# Fitting an antibody to the strands of a winged helix-turn-helix protein

The surface in question is a stretch of beta strands, bordered by loops and parts of helices, on a winged helix-turn-helix domain-containing protein from Pseudomonadota. The binder covering it is an antibody Fv. Every structure and binding effect here is computed, not measured, and could be mistaken.

Target sequence: MHHPKSTHSEAQRQRILEALRHRPQTSYDLRRLGCYQAPARVKELRDRLGYVITTDRITLVDRDGYTHPRAALYTLVSEPDGQRPQ

Starting design: VH: QVQLQQSGPGLVKPSQTLSLTCGISGDSSSSSFFFWNWLRQSPSRGLEWLGRTLNYIGGSNDYAVSMKSRITINPDTSRNQFSLQLNSVTPEDTAVYYCARIYLGLGKSPGRPNIVWGRGTLVTVSS VL: QSVLTQPPSASGTPGQRVTISCSGSSSNIEDGNLNWYQQVPGKPPKLLIYYNKLRPSGVSDRFSGSKSGTSASLAISGLQSEDEADYYCEAWDTSTSVTVFGGGTKLTVL

The two are predicted to dock like this:
């Protein structure tokens, strides 16, 4: 299957931004929103596009009882010049 | 607008349990994205982070390595509070204890940055 | 011993620029986010700098933060008498999942 890499990545970045503007999101949260490449997209937002997004590591217990001691929790702290939501 | 109101005894005997409560006014503690922290400060050790509770589903508390065997932090969202219990105290646990709400992200929460400190509670551990 | 190392004291005269250093490791200063706090005796700490160099609303642009490798610096320009306080650096240590502090620097304004 083929799809334009830049179009797919841009769509995921916009979904991540919309989600982060509402509240912090775990990588698990973002996967439930269809963003399976969240770490790569967050890195792009941070390193190339100027967003300040922090990653905290938290211990998360999933619904099957397995412990994820280094689950990522992403927080949007700042957007590039004048891109504050709402 | 957001204020943290600490309560609890200022004198605790050695080997007993130190118990403090931090009440939140001007905002709700029901949000899962705030970190609710306890810290303490003494002349000999300076500022120490004790631990935090994550009011996020599926998360467990994080505690300082030195405190893990003695510490419990409990959220109580129905009363808009969170508490600290430190077991088996010694005089070395004498300090000013602070609670703090930490939120440094964007969102619909008012105010930036969002580190709100309690006023501190001096707890003396002495016979 | 505090995990992060700060000089125990610093001083300057009004109008001068003063820097306060903070040294740590790859697992905290380099990999984590660094904050700076100002504390007037008898009061809780106040956030001056978060996420290495960002200033909260209401904090003067005389305060600036930077980091490079395992070291960080707080700079205070145009020193004023009300800047006399204790200053602490703080970082998240990614290897142990705890918050770590410096021992504090007492700034005296001469």
């Amino acid at each position: 299957m083929h799809h334009p890499k830049s179009t797919h990545s841009e769509a995921q970045r916009q979904r991540i931004l919309e989600a982060l503007r509402h509240r912090p999101q775990t990588s698990y949260d973002l996967r439930r929103l269809g963003c399976y490449q969240a770490p790569a997209r967050v890195k792009e937002l941070r390193d190339r596009l100027g967003y300040v997004i922090t990653t905290d590591r938290i211990t998360l217990v999933d619904r099957d009882g397995y412990t994820h001691p280094r689950a990522a929790l992403y927080t949007l702290v700042s957007e590039p010049d004048g891109q504050r939501p709402q | 607008q957001v204020q943290l109101q600490q309560s609890g005894p200022g004198l605790v005997k050695p080997s007993q349990t130190l118990s403090l409560t931090c009440g939140i006014s001007g905002d709700s503690s029901s949000s899962s994205f705030f970190f609710w922290n306890w810290l303490r400060q003494s002349p000999s050790r300076g500022l120490e982070w004790l631990g935090r509770t994550l009011n996020y589903i599926g998360g467990s508390n994080d505690y300082a390595v030195s405190m893990k065997s003695r510490i419990t932090i409990n959220p109580d969202t129905s009363r808009n509070q969170f508490s600290l219990q430190l077991n088996s105290v010694t005089p070395e646990d004498t300090a000013v204890y602070y609670c703090a709400r930490i939120y440094l992200g964007l969102g619909k929460s008012p105010g930036r940055p969002n580190i709100v400190w309690g006023r501190g509670t001096l707890v003396t551990v002495s016979s | 011993q505090s995990v992060l190392t700060q000089p125990p004291s610093a001083s300057g005269t009004p109008g001068q620029r003063v820097t306060i250093s903070c040294s740590g490791s790859s697992s905290n200063i380099e990999d984590g986010n660094l904050n700076w706090y100002q504390q007037v005796p008898g009061k809780p700490p106040k956030l001056l700098i978060y996420y290495n160099k960002l200033r909260p609303s209401g904090v003067s642009d005389r305060f600036s933060g930077s980091k490079s490798g395992t070291s960080a610096s707080l700079a205070i320009s145009g020193l004023q008498s009300e800047d006399e306080a204790d200053y602490y650096c703080e970082a998240w240590d990614t290897s142990t999942s705890v918050t770590v502090f410096g021992g504090g620097t007492k700034l005296t304004v001469l």

Numbering runs sequentially along each chain, without an antibody scheme. Binder residues carry VH or VL, and unprefixed residues belong to the target. Each trial mutates the template, meaning the best design so far.

## Around the binding loops

Trial 1 makes VH F33I + VH F35Q, replacing two aromatic rings in CDR-H1. The starting design has no reliable placement on the target, so what they touch is unknown. The pair is predicted to disfavor binding and is dropped. The variant cannot be placed either, leaving the cause open.

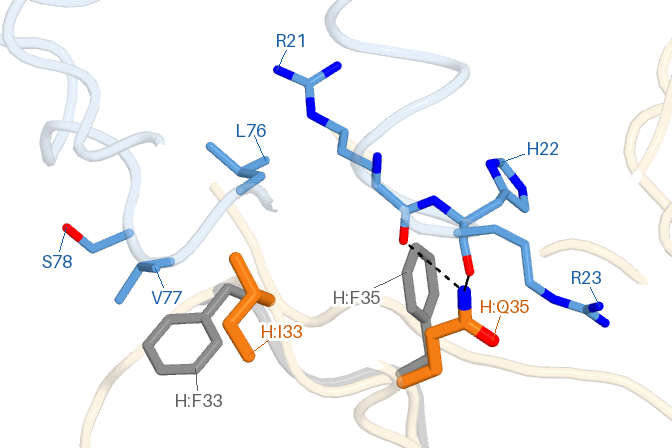
VH F33I + VH F35Q near target R21, R23 and V77, with the old binder overlaid on the new pose, old side chains gray, new ones orange and target residues blue. Here and below, any dashes link polar atoms that lie close in one sampled model; some don't hold up in repeat predictions, and the text doesn't count them.

Trial 2, VL Y51L, trades a CDR-L2 tyrosine of unknown contacts for a smaller, nonaromatic side chain. Predicted binding moves in neither direction, and the tyrosine stays. The pose remains uncertain.

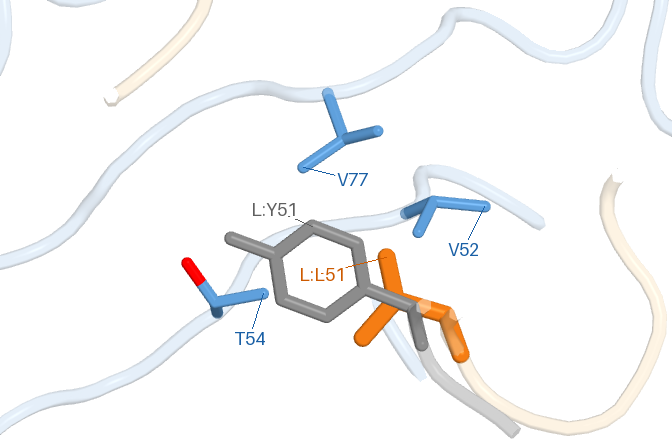
VL Y51L beside target V52, T54 and V77.

Trial 3, VL L54G, removes a side chain from the same loop. Modelled binding suffers, so the leucine remains. Glycine may loosen the loop, though there are no trustworthy contacts to support that.

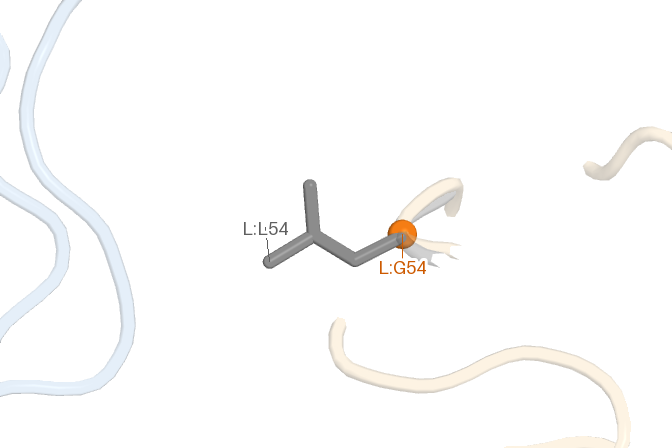
VL L54G, with the old binder overlaid on the new pose and no target residue close enough to draw.

Trial 4, VH R52Q + VH K108H, replaces positively charged residues in CDR-H2 and CDR-H3, their partners unknown. It is computed to work against binding and is discarded. Neither mutation can be singled out.

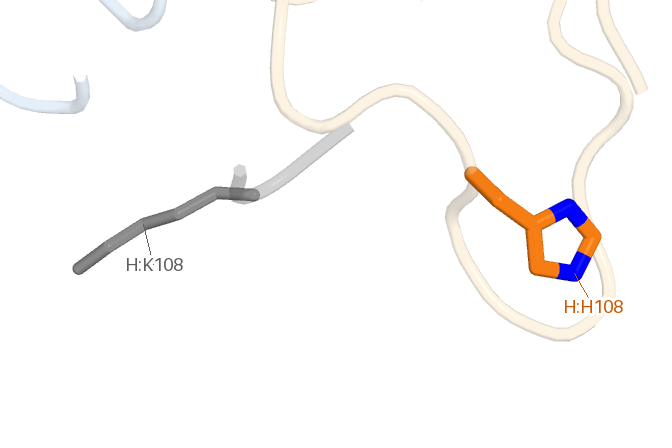
VH K108H, with the old binder superimposed on the new pose and no target residue in range.

Trial 5, VH L106F, puts an aromatic ring in place of a CDR-H3 leucine. The binding prediction points downward, and the template is unchanged. With no settled pose, the loss goes unexplained.

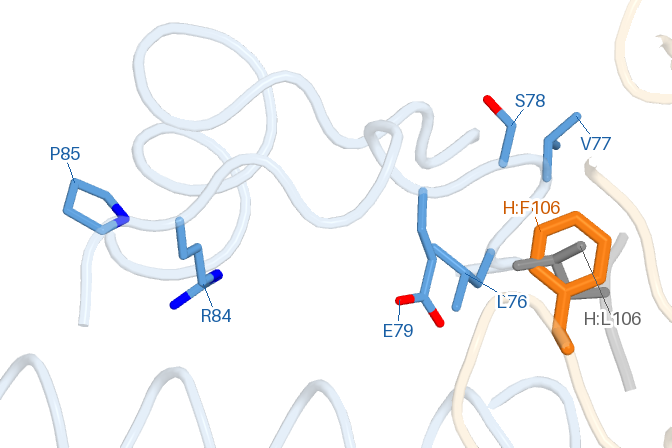
VH L106F near target L76, V77, S78 and E79.

Trial 6, VH R52T + VH Y56R, removes one CDR-H2 arginine and introduces another at the expense of a tyrosine. Binding is expected to suffer, and both are set aside. Contacts are uncertain before and after.

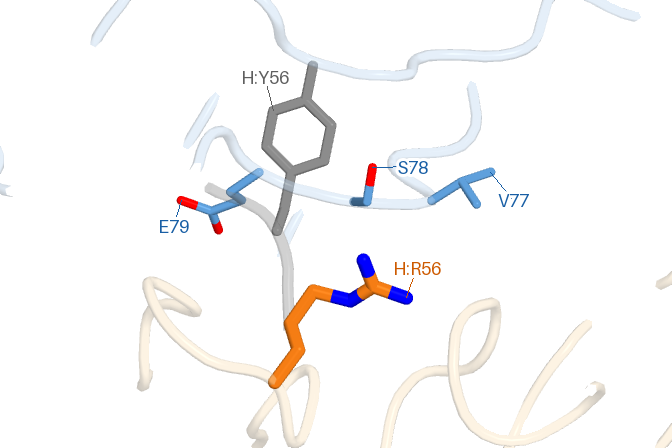
VH Y56R near target V77, S78 and E79, with the old binder overlaid on the new pose.

Trial 7, VH G59R + VH S60D, turns two small CDR-H2 residues into charged ones. The combination disfavors predicted binding and is not kept. Bulk or charge could be responsible, but neither pose is dependable enough to tell.

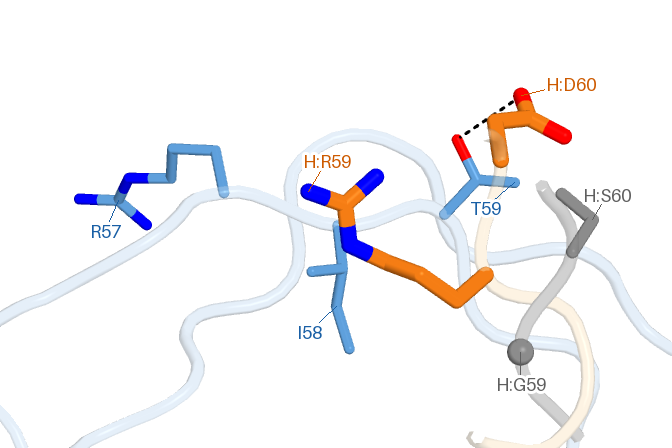
VH G59R + VH S60D alongside target R57, I58 and T59.

## The CDR3 loops and the target's strands

Trial 8, VL W92Q, exchanges a bulky CDR-L3 tryptophan, its contacts also unknown, for a slimmer polar residue. Predicted binding moves upward, and this becomes the template. The complex now has a credible pose, with VL Q92 hydrogen-bonding to the backbone of R57. A flexible amide probably suits exposed strand backbone better than a large, rigid ring does.

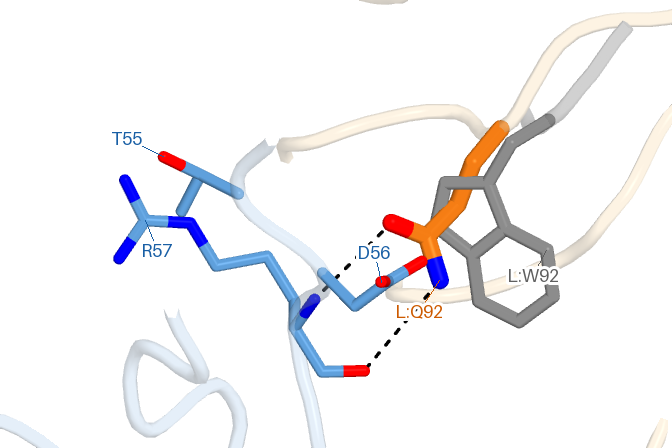
VL W92Q beside target T55, D56 and R57.

Trial 9, VL S97Q, lengthens a serine that rests against R57 and hydrogen-bonds to its backbone. Computed binding is essentially unaffected, and the template stands. The glutamine finds no lasting partner, and VH D62 loses its bond to the T59 backbone. The contacts do not explain why these losses cost so little.

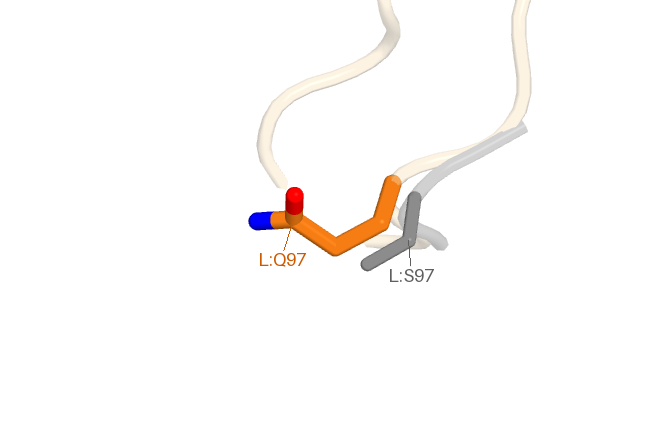
VL S97Q, with the old binder overlaid on the new pose and no target residue near enough to show.

Trial 10, VH K108R, alters a lysine that only grazes R21. Its predicted influence on binding is neutral, so lysine stays. The arginine makes no persistent contact, suggesting that this position lies at the margin of the interface.

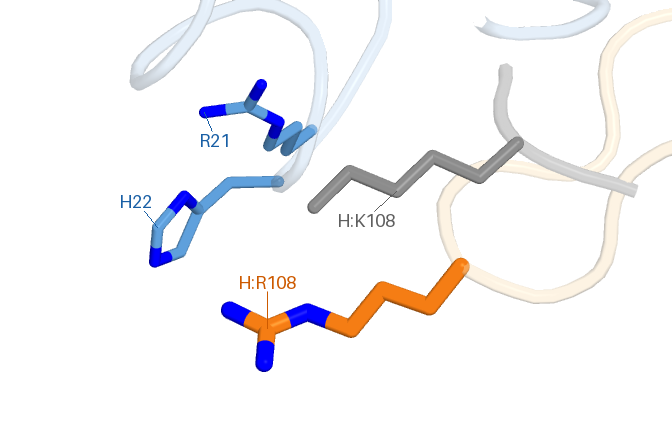
VH K108R near target R21 and H22, with the old binder superimposed on the new pose.

Trial 11 is VH L106Y + VH S109A. The leucine brushes L76 and V77, while the serine has no regular partner. The direction of modelled binding is upward, and both mutations join the template.

VH Y106 nestles against R21, L76, V77 and E79 and hydrogen-bonds to E79, while VL Y50 gains contact with V77. VH A109 stays unengaged, making tyrosine the likelier contributor, although the pair is not separated. Its hydroxyl might explain the contrast with phenylalanine in trial 5, but that trial also used a different template.

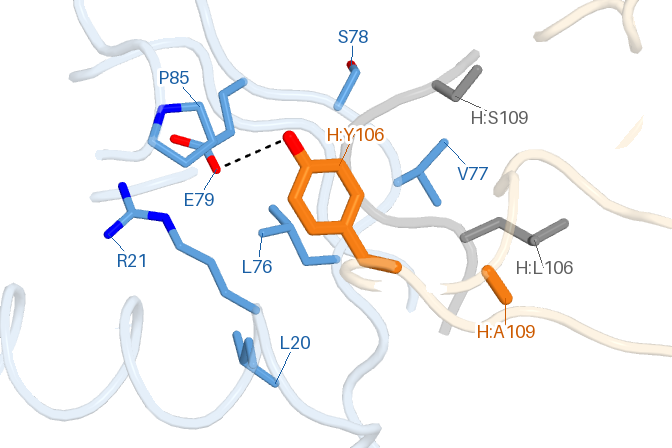
VH L106Y + VH S109A with target R21, L76, V77 and E79.

Trial 12 is VH L104V + VL S95T. The leucine lightly touches T75 and L76, and the serine just reaches R70. Predicted binding suffers, and the pair is dropped. Yet VH V104 sits against T75, the VL T95 backbone bonds to R70, and VL S97 gains a bond to the P69 backbone. VL Y50 loses its contact with V77, which may outweigh those additions.

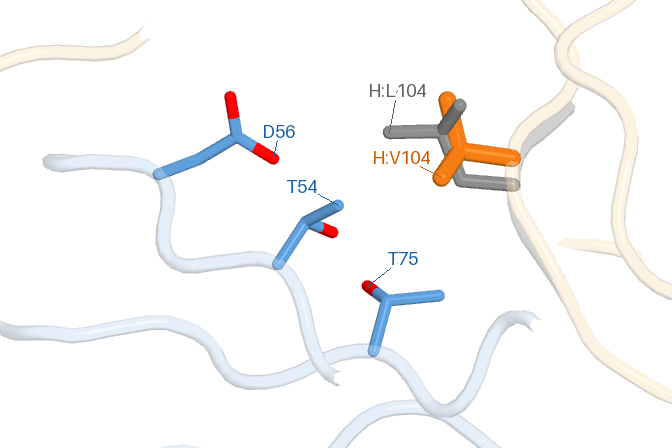
VH L104V near target T54, D56 and T75.

## Along the exposed backbone and nearby loops

Trial 13, VH S60A + VL S97A, removes two hydroxyls. The VH serine hydrogen-bonds to the T59 backbone, and the VL serine leans on R57. Together the mutations are predicted to favor binding, and both are carried forward.

VH A60 lies against T59 and pairs with it backbone to backbone, while VL A97 maintains the contact with R57. VH Y56 also gains a bond to the P24 backbone and contact with L73. Small nonpolar side chains may let CDR-H2 settle along the strand, though either mutation could drive the gain.

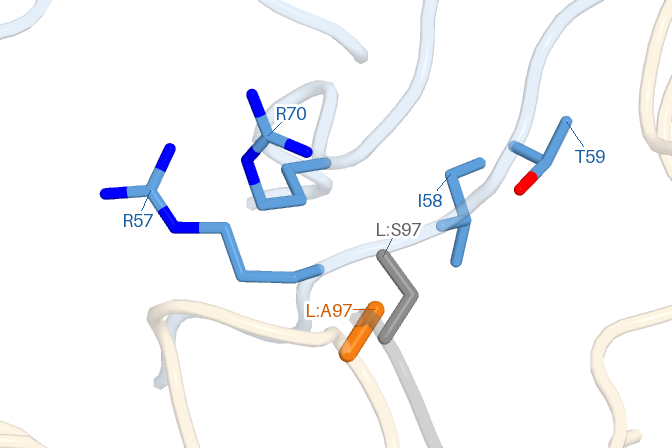
VL S97A beside target R57, I58, T59 and R70.

Trial 14 is VH F33I + VL N33E. The phenylalanine presses on R23 and P24, and the CDR-L1 asparagine skims T54 and T55. Computed binding shifts upward, giving a new template.

VH I33 retains only P24, while VL E33 fits against T54 and hydrogen-bonds to the T55 backbone. Glutamate's extra reach plausibly brings an acceptor to a backbone NH. VH F33I also appeared in the losing pair of trial 1, so its own effect is unresolved.

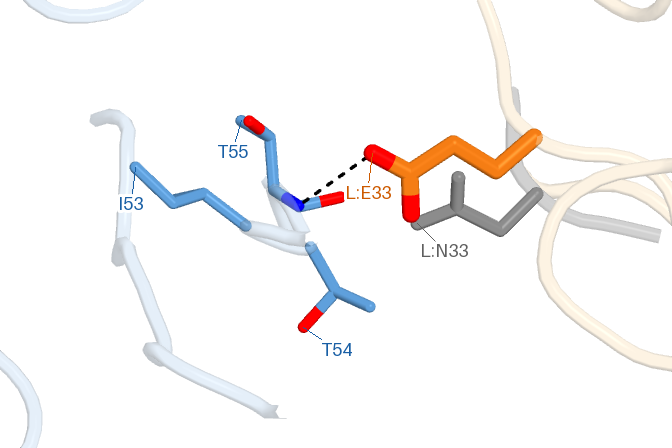
VL N33E alongside target I53, T54 and T55.

Trial 15, VL S95R, revisits the serine at the fringe of R70. Binding is expected to be about unchanged, and serine is retained. VL R95 bonds to R70 through its own backbone, and VL E33 gains packing against T55. Threonine made the same kind of bond in trial 12, so that bond seems to offer little.

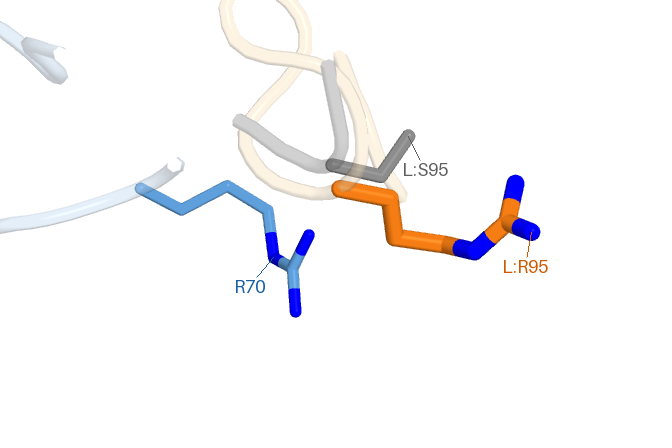
VL S95R next to target R70.

## CDR-H2 between strand and loop

Trial 16 is VH L54G + VH G58F. The leucine rests on I58, and the glycine shares a main-chain hydrogen bond with V61. The pair strongly disfavors modelled binding and is rejected.

Both interactions disappear. VH F58 now lies against T26, where VH Y56 loses its packing and backbone bond. VH F35 trades D56 for L73, VH R52 forms a salt bridge with D56, and VH D62 gains packing on T59, without making up the deficit. The new ring may displace the tyrosine, and removing the leucine may leave a hydrophobic gap.

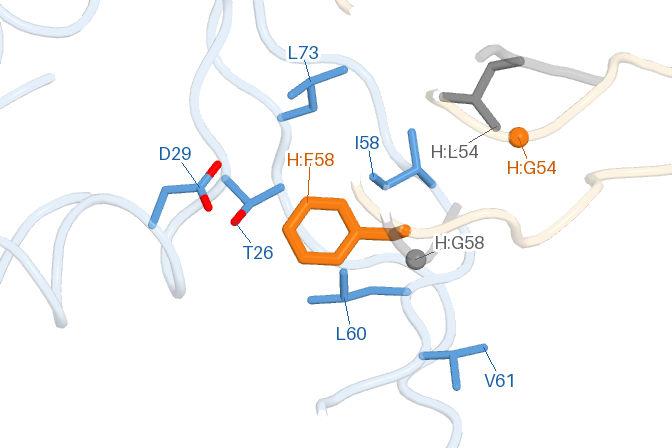
VH L54G + VH G58F among target T26, D29, I58, V61 and L73.

Trial 17 is VH Y56L + VH A60P. The tyrosine hydrogen-bonds to R23, D29 and the backbones of P24 and T26, and lies against T26, D29 and L73. The alanine touches T59 and pairs with its backbone. Predicted binding suffers, so the template holds.

VH L56 merely brushes R23. VH P60 still touches T59 but loses the backbone bond, consistent with proline having no NH to donate, and the bond between VH G58 and V61 goes too. New packing appears between VH I33 and R23, VH D62 and T59, and VL Y51 and R46. It apparently cannot replace the lost hydrogen bonds, though the two mutations' shares are unknown.

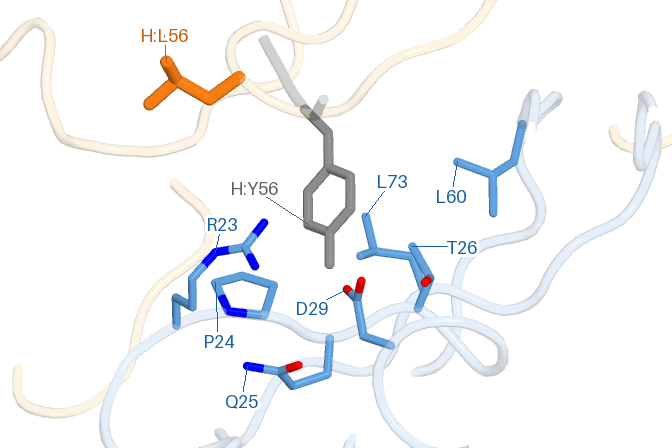
VH Y56L near target R23, P24, T26, D29 and L73.

## The assembled interface

The best design is the template from trial 14, carrying VH F33I + VH S60A + VH L106Y + VH S109A + VL N33E + VL W92Q + VL S97A. Its predicted binding is far better than that of the start, and its modelled interface is moderately certain.

Final sequence: VH: QVQLQQSGPGLVKPSQTLSLTCGISGDSSSSSIFFWNWLRQSPSRGLEWLGRTLNYIGGANDYAVSMKSRITINPDTSRNQFSLQLNSVTPEDTAVYYCARIYLGYGKAPGRPNIVWGRGTLVTVSS VL: QSVLTQPPSASGTPGQRVTISCSGSSSNIEDGELNWYQQVPGKPPKLLIYYNKLRPSGVSDRFSGSKSGTSASLAISGLQSEDEADYYCEAQDTSTAVTVFGGGTKLTVL

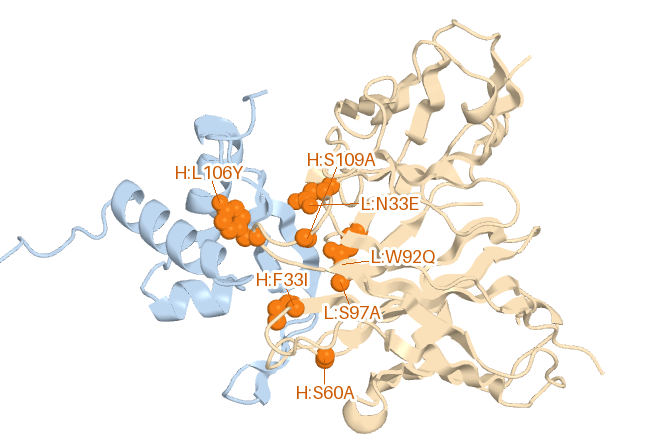
The whole final complex, with the target pale blue, the binder pale orange and side chains that differ from the start as orange spheres.

The predictions favor a binder that hydrogen-bonds along the target's strand backbone. Polar side chains do part of this: VL E33 reaches T55, VL Q92 and VH R52 reach R57, and VH D62 reaches T59. The small VH G58 and VH A60 pair their own backbones with V61 and T59.

Elsewhere the favored design uses tyrosines that both pack and hydrogen-bond, VH Y56 around T26 and D29 and VH Y106 around V77 and E79. Hydrophobic and aromatic side chains fill in, with VH F35 and VH L54 on I58, and VL Y51 and VL L54 on V52.

The predictions discourage trimming those leucines to glycine, replacing VH Y56, or putting bulk, charge or proline into VH positions 58 to 60, although most of that evidence comes from paired mutations. Arginine at the peripheral VH 108 or VL 95 brings no computed benefit.